# Nanobody substitutions against TusB

The target is the sulfurtransferase complex subunit TusB from Simiduia.

Target sequence: MTTLHIVSKSLANADVQIALVTAQKKDAIVLIGDAVYALFDKSTIETKAKIFALSPDLNARGLDISTDTIQTIVELVDYAGFVKLTESHHPIVSWY

Starting nanobody, numbered sequentially: EVQLVESGGGLVQPGGSLRLSCAASGRIDSNARLGWFRQAPGQEREFVALIQEEEGFTDYSDSAKGRFTISRDNAKNTVYLQMNSLKPEDTGVYFCAAFGLDRPFLTYWGQGTQVTVSS

Here is the predicted structure of the unmutated complex.
């Protein structure tokens, strides 16, 4: 079983940071909504888990990471990829 | 406890138009995301269009941009997909989807409506 964490507001939240630190390598974190701003504050991104960000939410906010080194630790997904994440992980925990 | 019911599919000639509807029965939370996916025989399900409930942001697949328009009627709790300039490649079963972002996280899928574009 591998956990998916959906974070929609802030990665700096203390409970979210605990989830990041305790997450296993097979776990995944997907940043959506306002949480995508965390990609511009790398100090909040310390985890063993794979980190994803929803590209439509970056686009909606006018954010572009194509020239940023954060791409080495974050994978962009579209809505099809988001659905695949929700289908390949259990349990799913939503943070808002 | 959301049920999604699609309608508006059918047979249409290339270049034609269809309007799909997705009526939601039950309460959709304010941070939900609602949209359309499609699946052709032998293909993986692919994203078409989505609208965010709270912020109204829309997103489209590359194949849908410029031809399809997603919209919402809050009074009717209904999401629409206006499909113009239809092509044979648009043929497939169109599913309405809703992603509730509360706890627990829940996804809802309709039963699908067939769209066939053929001369």
């Amino acid at each position: 079983m591998t956990t998916l964490h959906i974070v929609s507001k802030s990665l700096a939240n203390a409970d979210v940071q605990i989830a990041l630190v305790t997450a296993q390598k097979k776990d995944a974190i997907v940043l959506i909504g306002d949480a995508v701003y965390a990609l511009f504050d790398k100090s909040t991104i310390e985890t063993k888990a794979k980190i994803f960000a929803l590209s439509p939410d970056l686009n909606a906010r006018g954010l572009d990471i194509s020239t940023d080194t954060i791409q080495t630790i974050v994978e962009l997904v579209d809505y099809a990829g988001f659905v695949k994440l929700t289908e390949s992980h259990h349990p799913i925990v939503s943070w808002y | 406890e959301v049920q999604l019911v699609e309608s508006g599919g059918g047979l249409v000639q290339p270049g034609g138009s269809l309007r799909l509807s997705c009526a939601a029965s039950g309460r959709i939370d304010s941070n939900a995301r609602l949209g359309w996916f499609r699946q052709a025989p032998g293909q993986e399900r692919e994203f078409v269009a989505l609208i965010q409930e709270e912020e109204g942001f829309t997103d489209y697949s590359d194949s849908a941009k410029g031809r399809f328009t997603i919209s919402r009627d809050n009074a009717k709790n209904t999401v629409y997909l206006q499909m113009n300039s239809l092509k044979p490649e648009d043929t497939g079963v169109y599913f309405c989807a809703a992603f509730g972002l509360d706890r627990p996280f829940l996804t809802y899928w309709g039963q699908g409506t067939q769209v066939t574009v053929s001369s």

All structures and binding changes here are computed predictions, not measurements.

## Round 1

Problem: Binder Arg33 forms a salt bridge with target Asp57 and hydrogen-bonds and packs against target Tyr79; binder Phe57 touches target Ala60. What do R33K and F57L do?

Solution: The pair scores far below the starting baseline, with no reliable pose. Lysine may not reproduce arginine's bonding, but neither substitution is isolated.

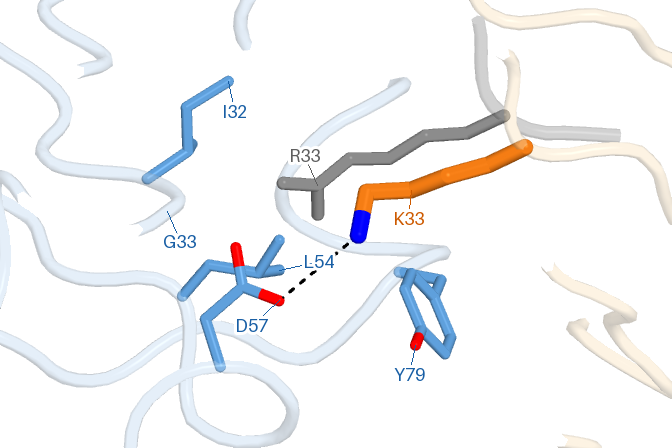
R33K near target Asp57 and Tyr79, with the old side chain gray, the new orange and target residues blue. Only one of the repeated predictions is pictured each time, with dashes for its possible hydrogen bonds; some don't hold up in repeat predictions, and the text doesn't count them.

## Round 2

Problem: In CDR3, binder Arg103 hydrogen-bonds to target Ser94's backbone and rests on target Tyr96. How does R103P fare?

Solution: It is predicted to weaken binding greatly, leaving placement uncertain. This design may depend on arginine's contacts or resist proline's rigidity.

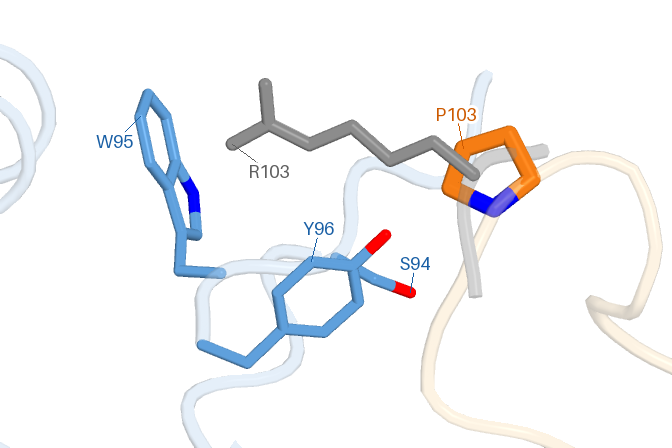
R103P near target Ser94, Trp95 and Tyr96.

## Round 3

Problem: In CDR2, binder Leu50 and Asp59 lie against target Tyr79, with Asp59 also touching target Pro56. What follows from L50S and D59T?

Solution: Affinity is expected to fall sharply, and no dependable pose emerges. Serine may leave Tyr79 poorly covered, though either substitution could be responsible.

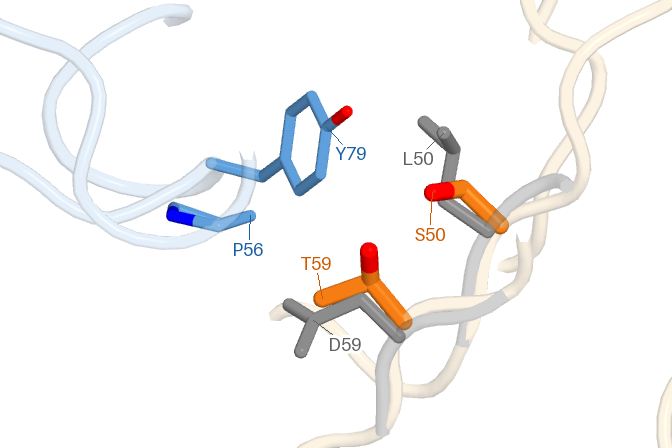
L50S and D59T near target Pro56 and Tyr79, overlaid on the earlier pose.

## Round 4

Problem: Binder Leu50 packs against target Tyr79. What about L50Y alone?

Solution: The variant scores far below the baseline and cannot be placed confidently. Leucine's medium-sized, nonpolar side chain probably fits where a bulky ring does not.

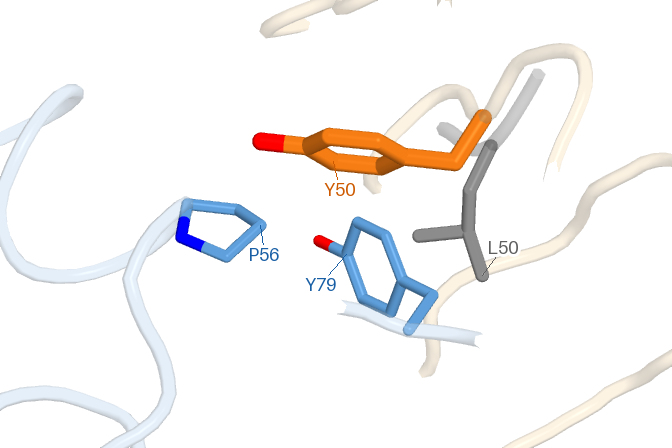
L50Y near target Pro56 and Tyr79.

## Round 5

Problem: Binder Arg33 engages target Asp57 and Tyr79, while binder Gln52 hydrogen-bonds to that aspartate. What do R33N and Q52I do?

Solution: A large loss of affinity is expected, and the pose is unreliable. Together they remove two polar partners of the target's aspartate, a plausible cause.

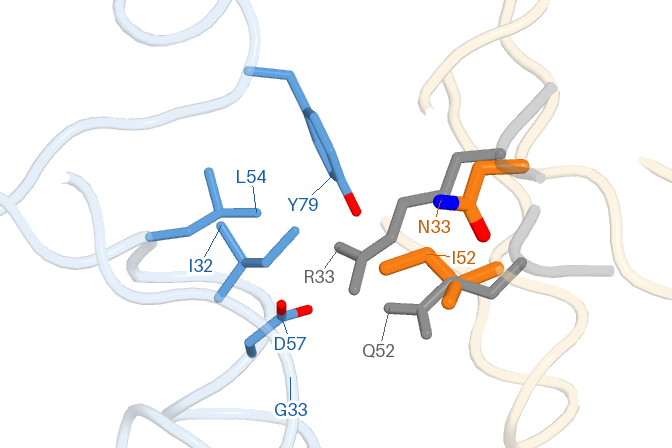
R33N and Q52I near target Asp57 and Tyr79, overlaid on the earlier pose.

## Round 6

Problem: Binder Asp102, in CDR3, only grazes target Ser94 and Tyr96. Does D102G matter?

Solution: It scores above the baseline and is carried forward. Glycine also makes little contact, and binder Phe37 loses its packing on target Tyr79. Contacts do not explain the gain.

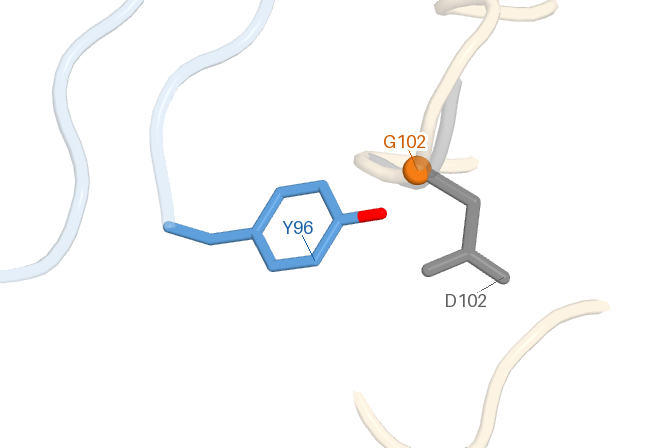
D102G near target Tyr96.

## Round 7

Problem: Binder Leu101, in CDR3, touches target Ile32 and makes a backbone hydrogen bond to target Ser94. How does L101Y fare?

Solution: Binding is predicted to weaken greatly. Tyrosine reaches target Ile6, Ile32 and Phe82, but the backbone bond disappears, as does binder Arg103's packing on target Tyr96. Its hydroxyl may suit this nonpolar patch poorly.

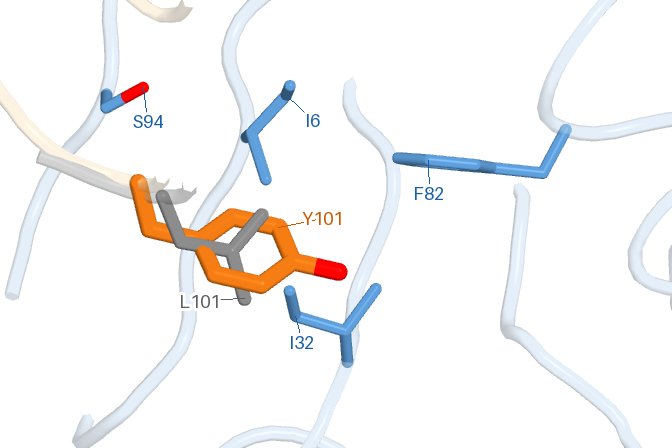
L101Y near target Ile6, Ile32, Phe82 and Ser94.

## Round 8

Problem: Binder Gln52, in CDR2, hydrogen-bonds to target Asp57. What does Q52K do?

Solution: It is expected to reduce affinity sharply. Despite its complementary charge, lysine finds no lasting target contact, perhaps because binder Arg33 already occupies the aspartate.

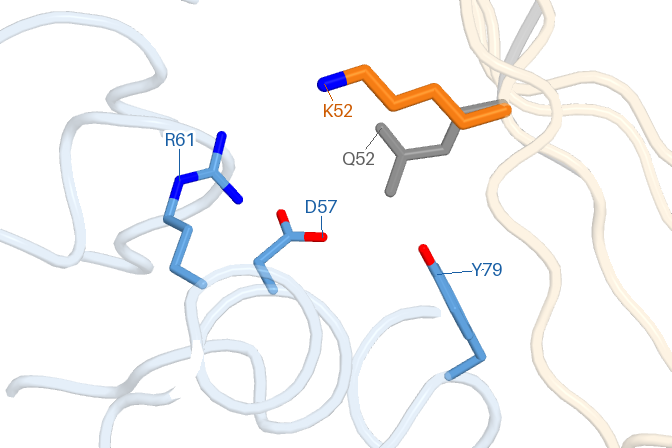
Q52K near target Asp57, Arg61 and Tyr79.

## Round 9

Problem: Binder Phe57 touches target Ala60, and binder Leu101 contacts target Ile32 and Ser94. What follows from F57R and L101F?

Solution: Together they are predicted to strengthen binding, and both enter the baseline. Binder Arg57 still touches Ala60 and forms a salt bridge with target Asp57, though near the positive target Arg61. Binder Phe101 packs against target Ile6, Ile32 and Phe82 and retains the backbone bond.

At target Tyr79, binder Asp59 gains a hydrogen bond, Phe37 regains packing and Arg33 loses packing. Binder Gln52's hydrogen bond also goes. Charge pairing and fuller hydrophobic burial could each help; their shares are unknown.

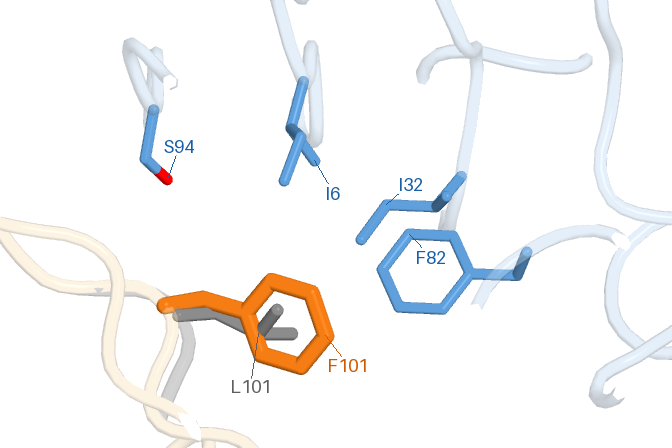
L101F near target Ile6, Ile32, Phe82 and Ser94.

## Round 10

Problem: Binder Asp59 packs and hydrogen-bonds with target Tyr79 but sits near the like-charged target Asp57. How does D59I fare?

Solution: The design scores far below the baseline. Isoleucine touches only target Pro56. Losing aspartate's interactions apparently outweighs any relief from repulsion.

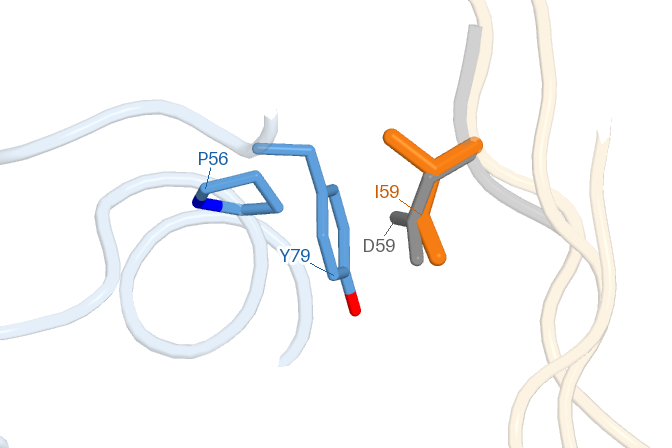
D59I near target Pro56 and Tyr79.

## Round 11

Problem: Binder Phe101 covers target Ile6, Ile32 and Phe82, while binder Arg103 touches target Tyr96; both hydrogen-bond to target Ser94. What do F101Y and R103I do?

Solution: They are predicted to weaken binding greatly. Tyrosine loses Ile6, isoleucine keeps only Tyr96, and both Ser94 bonds vanish. Round 7 makes the hydroxyl a suspect, but isoleucine may contribute.

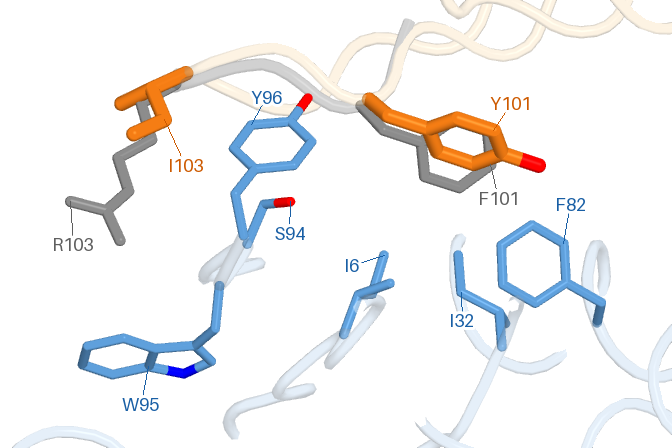
F101Y and R103I near target Ile6, Ile32, Phe82, Ser94 and Tyr96.

## Round 12

Problem: Binder Gly102 only brushes target Ser94 and Tyr96. What does the reversal G102D do?

Solution: It scores about level with the baseline, so glycine stays. Aspartate remains peripheral, while binder Arg103 adds packing on target Trp95. Glycine's earlier advantage seems to depend on the surrounding sequence.

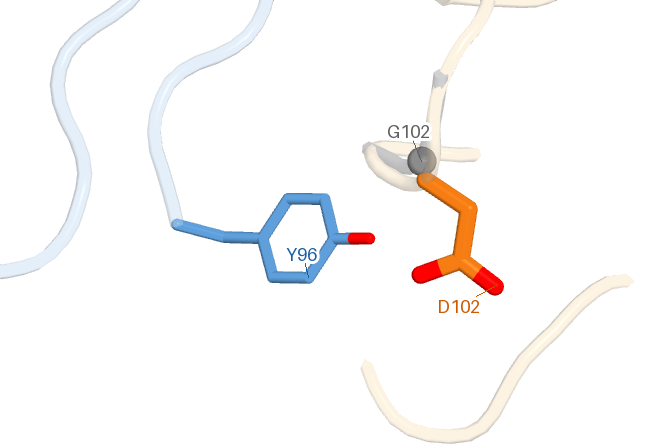
G102D near target Tyr96.

## Round 13

Problem: Binder Arg103 still bonds to target Ser94's backbone and touches target Tyr96. How does R103P fare in the current baseline?

Solution: This time it is expected to enhance affinity, and it is kept. Proline hardly contacts the target, but binder Asn31, in CDR1, now packs against Tyr96. Unlike in round 2, Arg57, Phe101 and Gly102 are present in the binder and may let proline stabilize a useful loop shape.

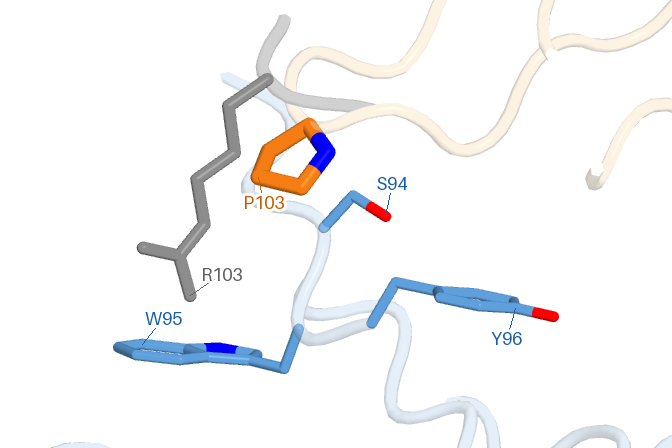
R103P near target Ser94, Trp95 and Tyr96.

## Round 14

Problem: Binder Asp59 holds target Tyr79, and binder Phe101 contacts target Ile6, Ile32, Phe82 and Ser94. What follows from D59Q and F101W?

Solution: This pair scores far below the baseline, without a trustworthy pose. Tryptophan may be too large, but its effect cannot be separated from glutamine's.

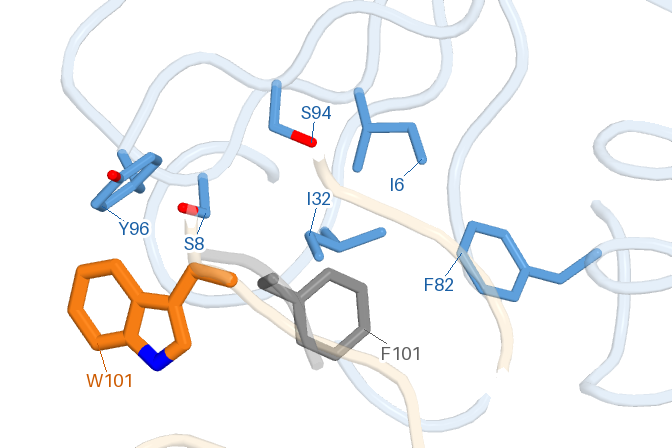
F101W near target Ile6, Ile32, Phe82 and Ser94.

## Round 15

Problem: Binder Arg33, in CDR1, pairs with target Asp57 and hydrogen-bonds to target Tyr79. What does R33L do?

Solution: Predicted binding weakens sharply. Leucine packs against Tyr79 but makes neither polar interaction. Binder Phe37 loses Tyr79, while binder Phe47 gains target Ala80. Arginine's combination of charge, reach and hydrogen bonding probably matters.

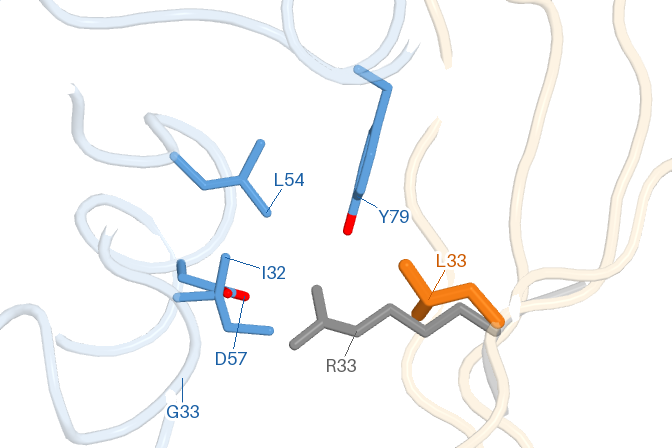
R33L near target Asp57 and Tyr79.

## Round 16

Problem: Binder Asp59 packs and hydrogen-bonds with target Tyr79, close to target Asp57. What about D59Q alone?

Solution: It is expected to reduce affinity greatly. Glutamine keeps both Tyr79 interactions and adds target Pro56, yet binder Arg57 loses its salt bridge. Aspartate's charge, absent from every replacement tried, may help organize nearby binder arginines.

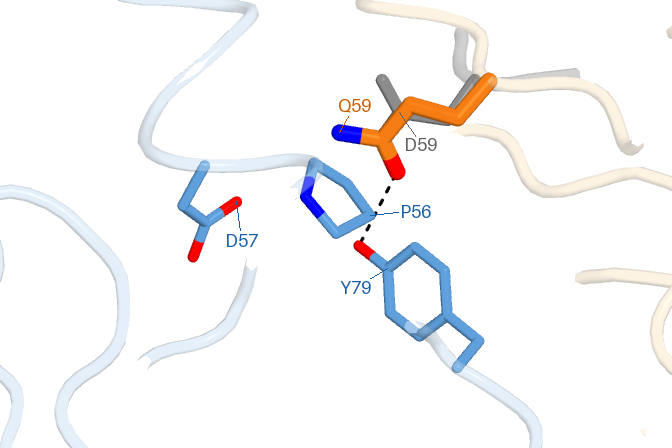
D59Q near target Pro56, Asp57 and Tyr79.

## What the predictions favor

The best design, from round 13, carries F57R, L101F, D102G and R103P. It scores far above the start and has a confidently modelled interface.

Final sequence: EVQLVESGGGLVQPGGSLRLSCAASGRIDSNARLGWFRQAPGQEREFVALIQEEEGRTDYSDSAKGRFTISRDNAKNTVYLQMNSLKPEDTGVYFCAAFGFGPPFLTYWGQGTQVTVSS

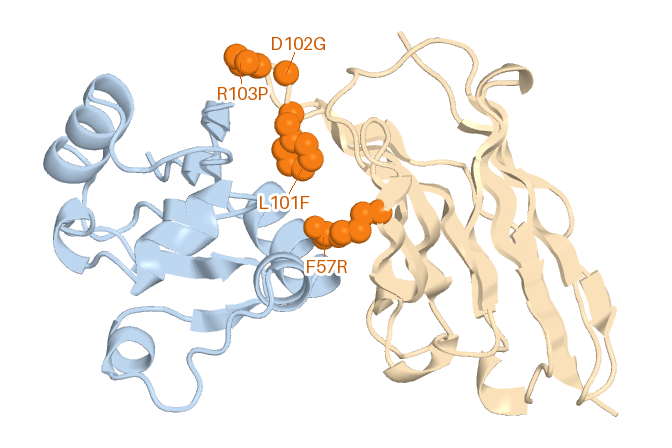
The final complex, with the target pale blue, the binder pale orange and substituted side chains as orange spheres.

Around target Asp57 and Tyr79, the predictions favor arginine at binder position 33, leucine at 50 and aspartate at 59. Target Ile6, Ile32 and Phe82 suit a nonpolar ring at binder position 101 that preserves the backbone bond to target Ser94, though Phe101 and the salt-bridging Arg57 were only introduced together. Binder Pro103 is favored only in the later sequence context.

Untested binder positions also carry the interface: Phe37, Phe47, Phe99, Phe105 and Trp109 cover a surface including target Tyr79, Phe82 and Val83, while binder Glu44 and Arg45 pair with target Lys84 and Glu87.

The predictions argue against tyrosine at binder positions 50 and 101, lysine at 52, and replacing Arg33 or Asp59.